Editing an antibody against a bacterial metal-binding protein

A cysteine near the start of a helix, within a Cys-Gly-Cys-Cys run, marks the site on this bacterial metal-binding protein. The structures and binding effects that follow may be plausible, but all are computed, not measured.

Target: MKYFILILAFVSLSCGASKNKVSVYMSPTCGCCKKWVSHLKDNGFEVESIYENNMRSIKTKYKISQQNTSCHTGIIGSYFIEGHVPASDIRELLEKNPDVAGLAVPGMPAGTNVPGMETINEKAEYDVLYVKKDGSSAVWKHYN

Starting antibody Fv: VH: EVQLVESGGGLIQPGGSLRLSCVVSGFIFGNYLMSWIRQAPGKGLEWVSVIFGYRRTKYADSVKGRFTISRDSSQNTLYLQMNSLRAEDTAVYYCARFIFWPDAWGQGTLVTVSS VL: DIQMTQSPSPLSASVGDRVTITCQASQDIKDDLNWYQQKPGKAPKLLIHDADTLHAGVPSRFSGSGSGTDFTFTISSLQPEDIATYYCQQEKRLPWTFGGGTKVEIK

In silico complex, binder last:
Amino acid sequence: MKYFILILAFVSLSCGASKNKVSVYMSPTCGCCKKWVSHLKDNGFEVESIYENNMRSIKTKYKISQQNTSCHTGIIGSYFIEGHVPASDIRELLEKNPDVAGLAVPGMPAGTNVPGMETINEKAEYDVLYVKKDGSSAVWKHYN
Amino acid sequence: EVQLVESGGGLIQPGGSLRLSCVVSGFIFGNYLMSWIRQAPGKGLEWVSVIFGYRRTKYADSVKGRFTISRDSSQNTLYLQMNSLRAEDTAVYYCARFIFWPDAWGQGTLVTVSS
Amino acid sequence: DIQMTQSPSPLSASVGDRVTITCQASQDIKDDLNWYQQKPGKAPKLLIHDADTLHAGVPSRFSGSGSGTDFTFTISSLQPEDIATYYCQQEKRLPWTFGGGTKVEIK
């Protein structure tokens, strides 16, 4: 029984469990963060929500500069996922496996094409950024 | 501690202008949608305007073209510029922090529009 | 626009009574409904968000239920400090709209 469970856990981790598990640090009062978590779950991610009263310490820990910050910080594998990043971009990141620090959607855009921010019932124009390990960033994907 | 403090209300004649201010503290200003909500004396609550993302704004139809919401992150201040004021704009104006629900409100500032 | 219809208004009850307020949306809003308490001369205070989730620091005698178009707010045992006007509000889409309010009074 224990050895069978252990073997399945290793197989799951090597096939997809570590690639599908996102730890999300968020304030307990952040409604849009909760809606983004639902978006991830609806798109096949396993999500652990970690409620944090001091989000500044989380941003410092993962070296997320102020210009790239948002209301929540997701962690998957070695990457941070900062803000309302679409699940499809997270999937592409994991598939391509580039040597970057993470993805960010800074500034809290809102609209029908921003997961967790759809209460603004029109499309937003925004960028998903990739953030390099030296702290610089560039456009990963443009939405309009 | 989250605080929102409105100011700039007062008595004004129809057709006049006022600018309301809301000074905020205790949270990162740019990480939230910020909104103005008003309440006419003895009446219910009415959403007026929201600012979100980089300078994107939306307005209730009753104020569109007359009111302008803006913010200055360096001063932690939200503004509502109200032009061409009408008697029906008489209300207590609240600023509110909005994360899919307004979970923090100021105490309001009264605007009275009468001749 | 999504209209929010609130009843009863007003409502009289005794201390210790179970108080029930209903809110009906003109369109399906799923669970995107909030409840507020407003005391005279004060700003509204959030009690319930997402139809049934108690906001931090709110006493457990307050609760909410419903989804779609029909929503209920309940005070399980009315206290003297619960005398206020209560509002529902939808956040499904702009313009965000409020119910007309229910003033709760002691008999």

H: and L: mark the binder's heavy and light chains, each numbered sequentially; unprefixed residues are the target's.

Round 1. How does H:Gly53Leu/L:Leu94Arg look for binding? H:Gly53 grazes Met108, and L:Leu94 rests against Ile120. Result: Poor; predicted binding deteriorates sharply. No reliable pose emerges. Crowding near Met108 or a charge beside nonpolar Ile120 could be responsible.

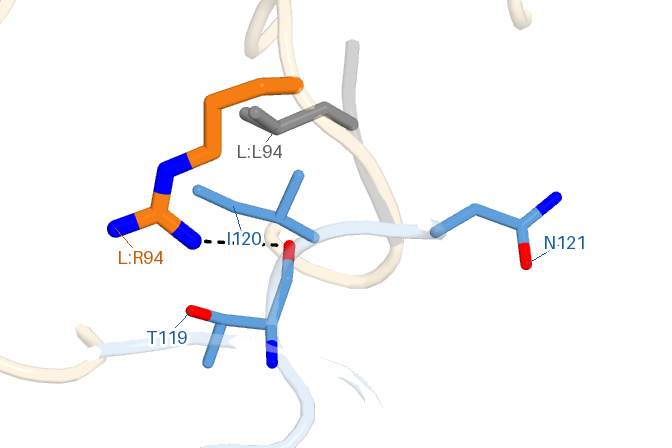
L:Leu94Arg near Thr119, Ile120 and Asn121, with the old side chain gray, the new one orange and target residues blue. In every panel, a dashed line is a polar contact in that particular model; the description keeps to bonds found in a majority of the models.

Round 2. After H:Phe100Tyr/L:Leu94Pro, how well does this binder bind? H:Phe100 nestles among Gly31, Cys32, Lys35, Gly116, Met117 and Thr119, while L:Leu94 touches Ile120. Result: Probably far less well than before. The pose is again uncertain. The added hydroxyl may fit badly, or proline may distort the light-chain loop.

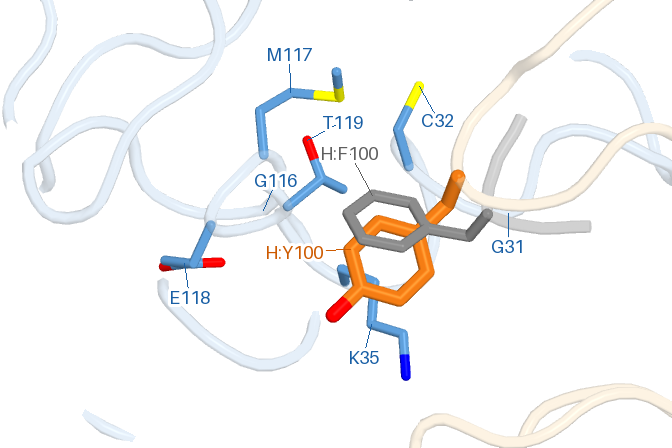
H:Phe100Tyr near Cys32, Met117 and Thr119.

Round 3. Does H:Ile99Gly/L:His55Asn/L:Glu91Tyr strengthen or weaken the complex? H:Ile99 contacts Cys30 and Cys32, L:His55 has no stable partner, and the L:Glu91 backbone hydrogen-bonds to Thr119. Result: Strengthens it, by prediction, and all three edits carry forward. L:Tyr91 keeps that bond and leans on Lys35, H:Gly99 only brushes Cys32 and Met117, and L:Asn55 stays unengaged. H:Leu33 gains Met108 and Met117. Shedding the branched isoleucine may let the surfaces settle together, though no edit is isolated.

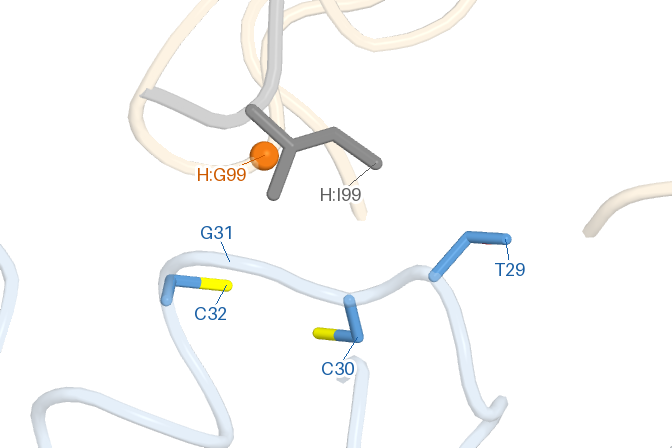
H:Ile99Gly near Cys30, Gly31 and Cys32.

Round 4. Where does L:Asp32Gln stand relative to the running best? L:Asp32 forms a salt bridge with Lys35. Result: About level in predicted binding, so it is not kept. Glutamine finds no lasting contact. The bridge apparently adds little, perhaps because water competes for both charges.

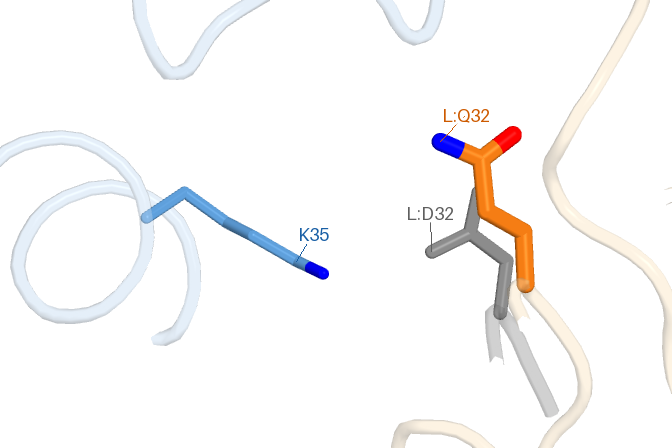
L:Asp32Gln near Lys35.

Round 5. How does H:Gly30Asn/L:Leu94Met look for binding? H:Gly30 skims Met108; L:Leu94 touches Ile120 and hydrogen-bonds to Asn121 through its backbone. Result: Promising; predicted binding improves, and both edits stay. H:Asn30 lightly meets Gly107 and Met108. L:Met94 lies against Thr119 and Ile120, its backbone bonding to Thr119. Flexible, nonpolar methionine may fit this loop better, but H:Phe52 also gains Met117 and other contacts change, so the credit is uncertain.

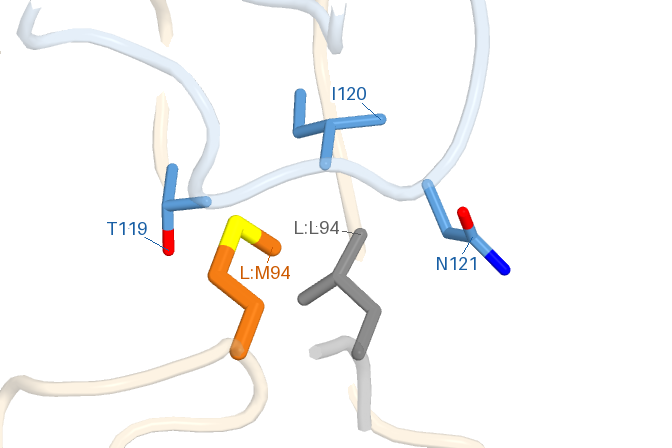
L:Leu94Met near Thr119, Ile120 and Asn121.

Round 6. After H:Tyr54Gly, how well does this binder bind? H:Tyr54 lies against Pro109 and Tyr126. Result: Probably about as well as before, and tyrosine stays. Glycine holds no contact, and H:Lys58 loses its salt bridge to Glu122 while H:Arg56 gains Ile120. The ring seems dispensable, possibly because its neighbors adjust.

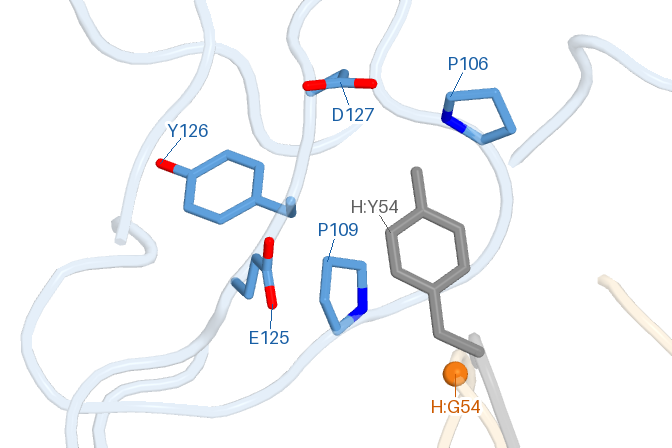
H:Tyr54Gly near Pro109 and Tyr126.

Round 7. Does H:Gly53Asn/H:Phe100Trp strengthen or weaken the complex? H:Gly53 pairs backbone to backbone with Met108, and H:Phe100 touches Cys32, Gly116, Met117 and Thr119. Result: Weakens it in the model. H:Asn53 meets Gly107 and bonds to the Met108 backbone; H:Trp100 keeps similar packing and bonds to the Gly116 backbone. However, H:Gly99 loses its backbone bond to Cys32, and H:Phe52 leaves Met117. Extra bulk at either position may disturb the neighbors.

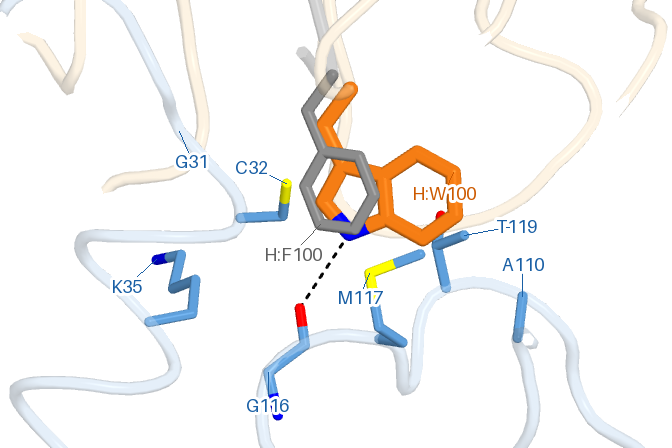
H:Phe100Trp near Cys32, Gly116, Met117 and Thr119.

Round 8. Where does H:Tyr32Gln/H:Trp101Arg stand relative to the running best? H:Tyr32 grazes Ser27 and Met108; H:Trp101 covers Thr29 and Gly31 and bonds to the Thr29 backbone. Result: Far behind in predicted binding. H:Gln32 has no lasting partner, and H:Asn31 lets go of Thr69. H:Arg101 keeps the bond and touches Thr29 and Cys30, but brings positive charge near Lys34. Repulsion and the loss of two aromatic rings are plausible costs.

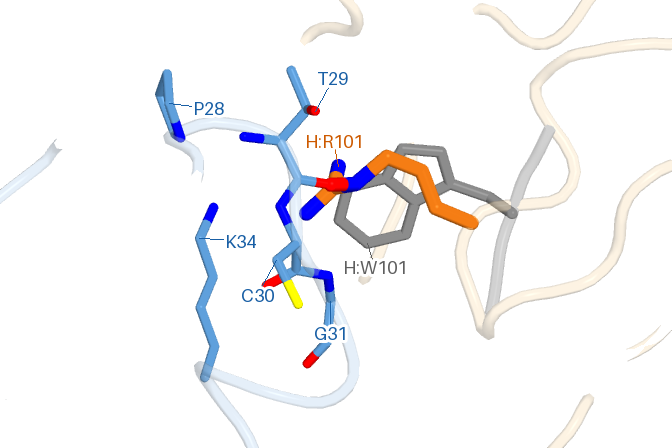
H:Trp101Arg near Thr29, Cys30 and Lys34.

Round 9. How does H:Gly99Ala/L:Asp50Ala look for binding? H:Gly99 makes backbone bonds with Gly31 and Cys32, and L:Asp50 now forms a salt bridge with Lys34. Result: Poor; modelled binding falls steeply. H:Ala99 touches Cys30 and retains only the Gly31 bond, while L:Ala50 loses contact. Removing Lys34's partner may matter, although the two edits cannot be separated.

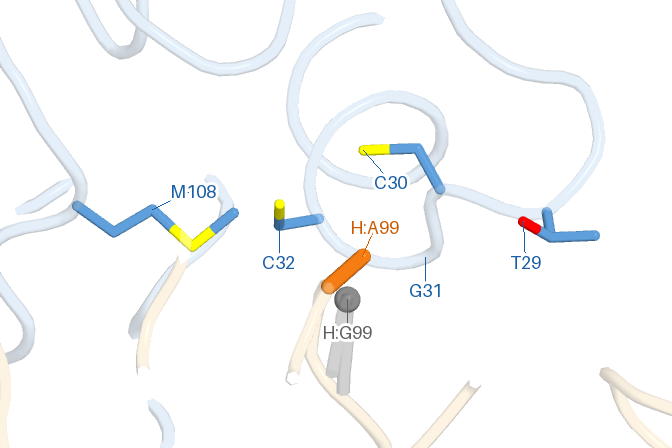
H:Gly99Ala near Cys30, Gly31 and Cys32.

Round 10. After H:Phe27Ser/L:Asn55Lys, how well does this binder bind? H:Phe27 just reaches Arg56, and L:Asn55 just reaches Thr29. Result: Probably much less well. H:Ser27 still grazes Arg56 and L:Lys55 rests on Thr29, but H:Asn31 loses Ser70. The edited residues' contacts explain little; phenylalanine may support its own loop.

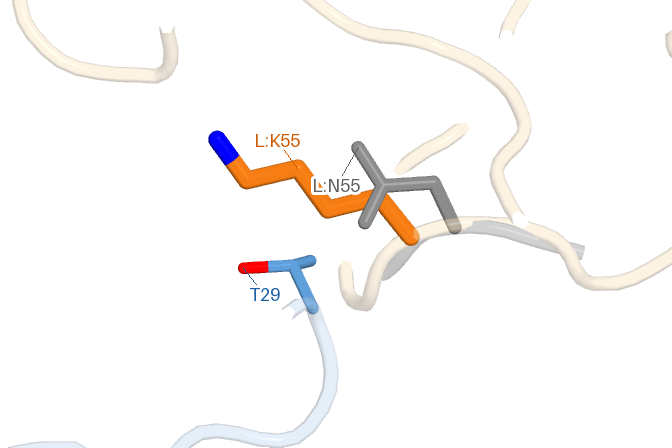
L:Asn55Lys near Thr29.

Round 11. Does H:Gly99Pro strengthen or weaken the complex? H:Gly99 bonds to the backbones of Gly31 and Cys32. Result: Strengthens it greatly, by prediction, giving a new running best. Proline itself makes no stable contact. Instead, H:Phe100 takes up a backbone bond with Gly31, H:Gly53 adds one with Gly107, and H:Ile28 reaches Gln66, though some contacts elsewhere go. Proline restricts the backbone, so it probably holds the loop in a favorable shape.

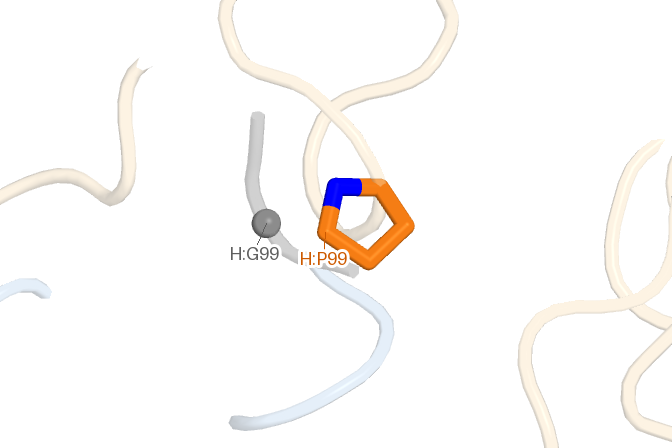
H:Gly99Pro, with the old binder overlaid on the new pose and no target residue near enough to draw.

Round 12. Where does H:Leu33Tyr/H:Asp103His stand relative to the running best? H:Leu33 sits against Met108 and Met117, and H:Asp103 hydrogen-bonds to Thr29. Result: Far behind, as computed. The pose shifts: H:Tyr33 meets Pro109, Ala110 and Ile120, H:His103 disengages, and H:Asn31 loses Thr69 and Ser70. Tyrosine may be too large beside the methionines, or the Thr29 bond may be an anchor.

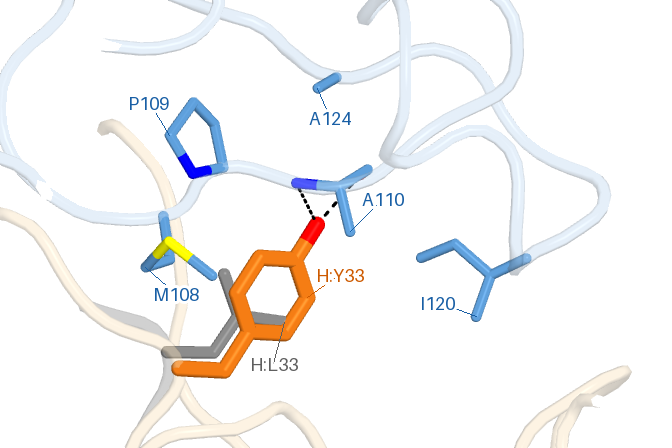
H:Leu33Tyr near Met108, Pro109, Ala110 and Ile120, with the old binder overlaid on the new pose.

Round 13. How does H:Phe27His/L:Asp32Gly/L:Asp50Glu look for binding? H:Phe27 brushes Arg56, L:Asp32 pairs with Lys35, and L:Asp50 with Lys34. Result: Poor; predicted binding drops sharply. In a different pose, H:His27 meets Gln66, L:Gly32 has no partner, and L:Glu50 pairs with Lys35. Since the L:Asp32 bridge was expendable earlier, suspicion falls more on the other edits or on glycine's flexibility.

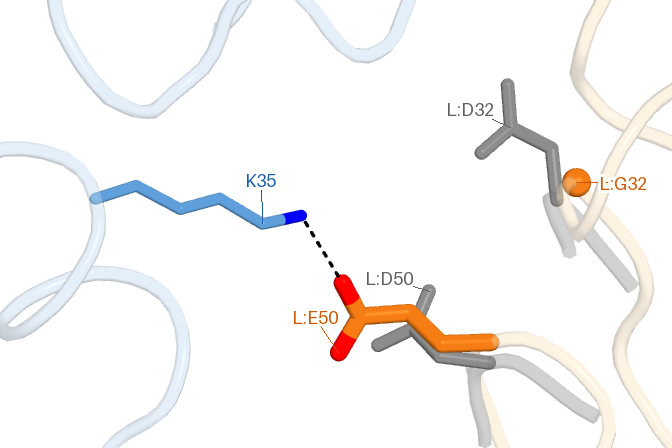
L:Asp50Glu and L:Asp32Gly near Lys35, with the old binder overlaid on the new pose.

Round 14. After H:Phe100Trp/H:Trp101Asn/L:Lys92Gly, how well does this binder bind? H:Phe100 touches Gly31, Cys32, Met117 and Thr119; H:Trp101 covers Cys30, Cys32, Cys71 and Met108; the L:Lys92 backbone bonds to Thr119. Result: Probably less well. H:Trp100 adds Met108 and Ala110, and L:Gly92 keeps its bond, but H:Asn101 touches only Cys30. Small, polar asparagine likely covers this sulfur-rich patch poorly.

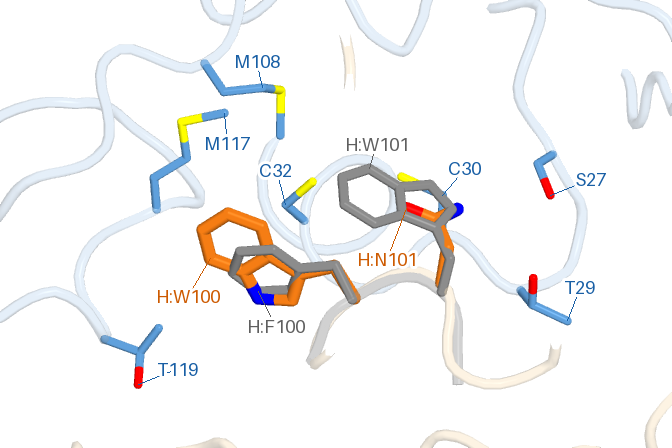
H:Phe100Trp and H:Trp101Asn near Cys30, Cys32, Met108 and Met117.

The overall best comes from round 11. It carries H:Gly30Asn/H:Ile99Pro/L:His55Asn/L:Glu91Tyr/L:Leu94Met and is predicted, with a confidently modelled interface, to bind far better than the start.

Final design: VH: EVQLVESGGGLIQPGGSLRLSCVVSGFIFNNYLMSWIRQAPGKGLEWVSVIFGYRRTKYADSVKGRFTISRDSSQNTLYLQMNSLRAEDTAVYYCARFPFWPDAWGQGTLVTVSS VL: DIQMTQSPSPLSASVGDRVTITCQASQDIKDDLNWYQQKPGKAPKLLIHDADTLNAGVPSRFSGSGSGTDFTFTISSLQPEDIATYYCQQYKRMPWTFGGGTKVEIK

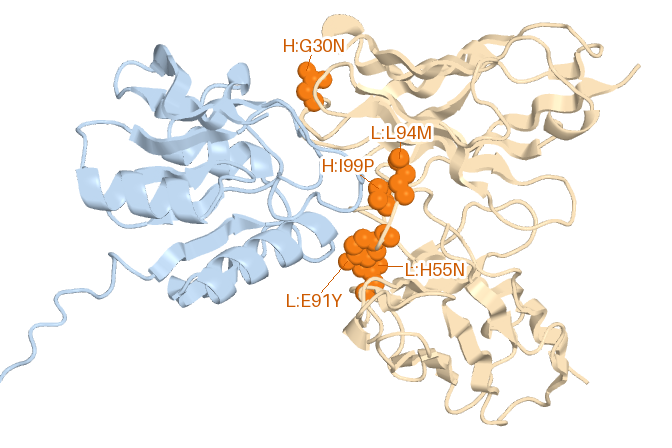
The final complex, target pale blue and binder pale orange, with side chains changed from the start as orange spheres.

What does this target want? The predictions favor nonpolar cover for its cysteines and methionines from H:Phe100, H:Trp101 and H:Leu33, with proline at H:99 apparently shaping the loop. Along Thr119 and Ile120, they favor L:Met94, L:Trp96 and backbone bonds from L:Tyr91 and L:Lys92. Polar partners complete the interface: H:Asn31 for Thr69 and Ser70, H:Asp103 for Thr29, L:Asp50 for Lys34, and H:Arg56 and H:Lys58 for Glu122. The L:Asp32 charge and H:Tyr54 ring appear negotiable.

The predictions disfavor enlarging H:Gly53, H:Leu33 or H:Phe100, replacing H:Phe27, H:Trp101 or L:Asp50, and placing positive charge near Lys34. Those warnings all come from combined edits, so each remains tentative.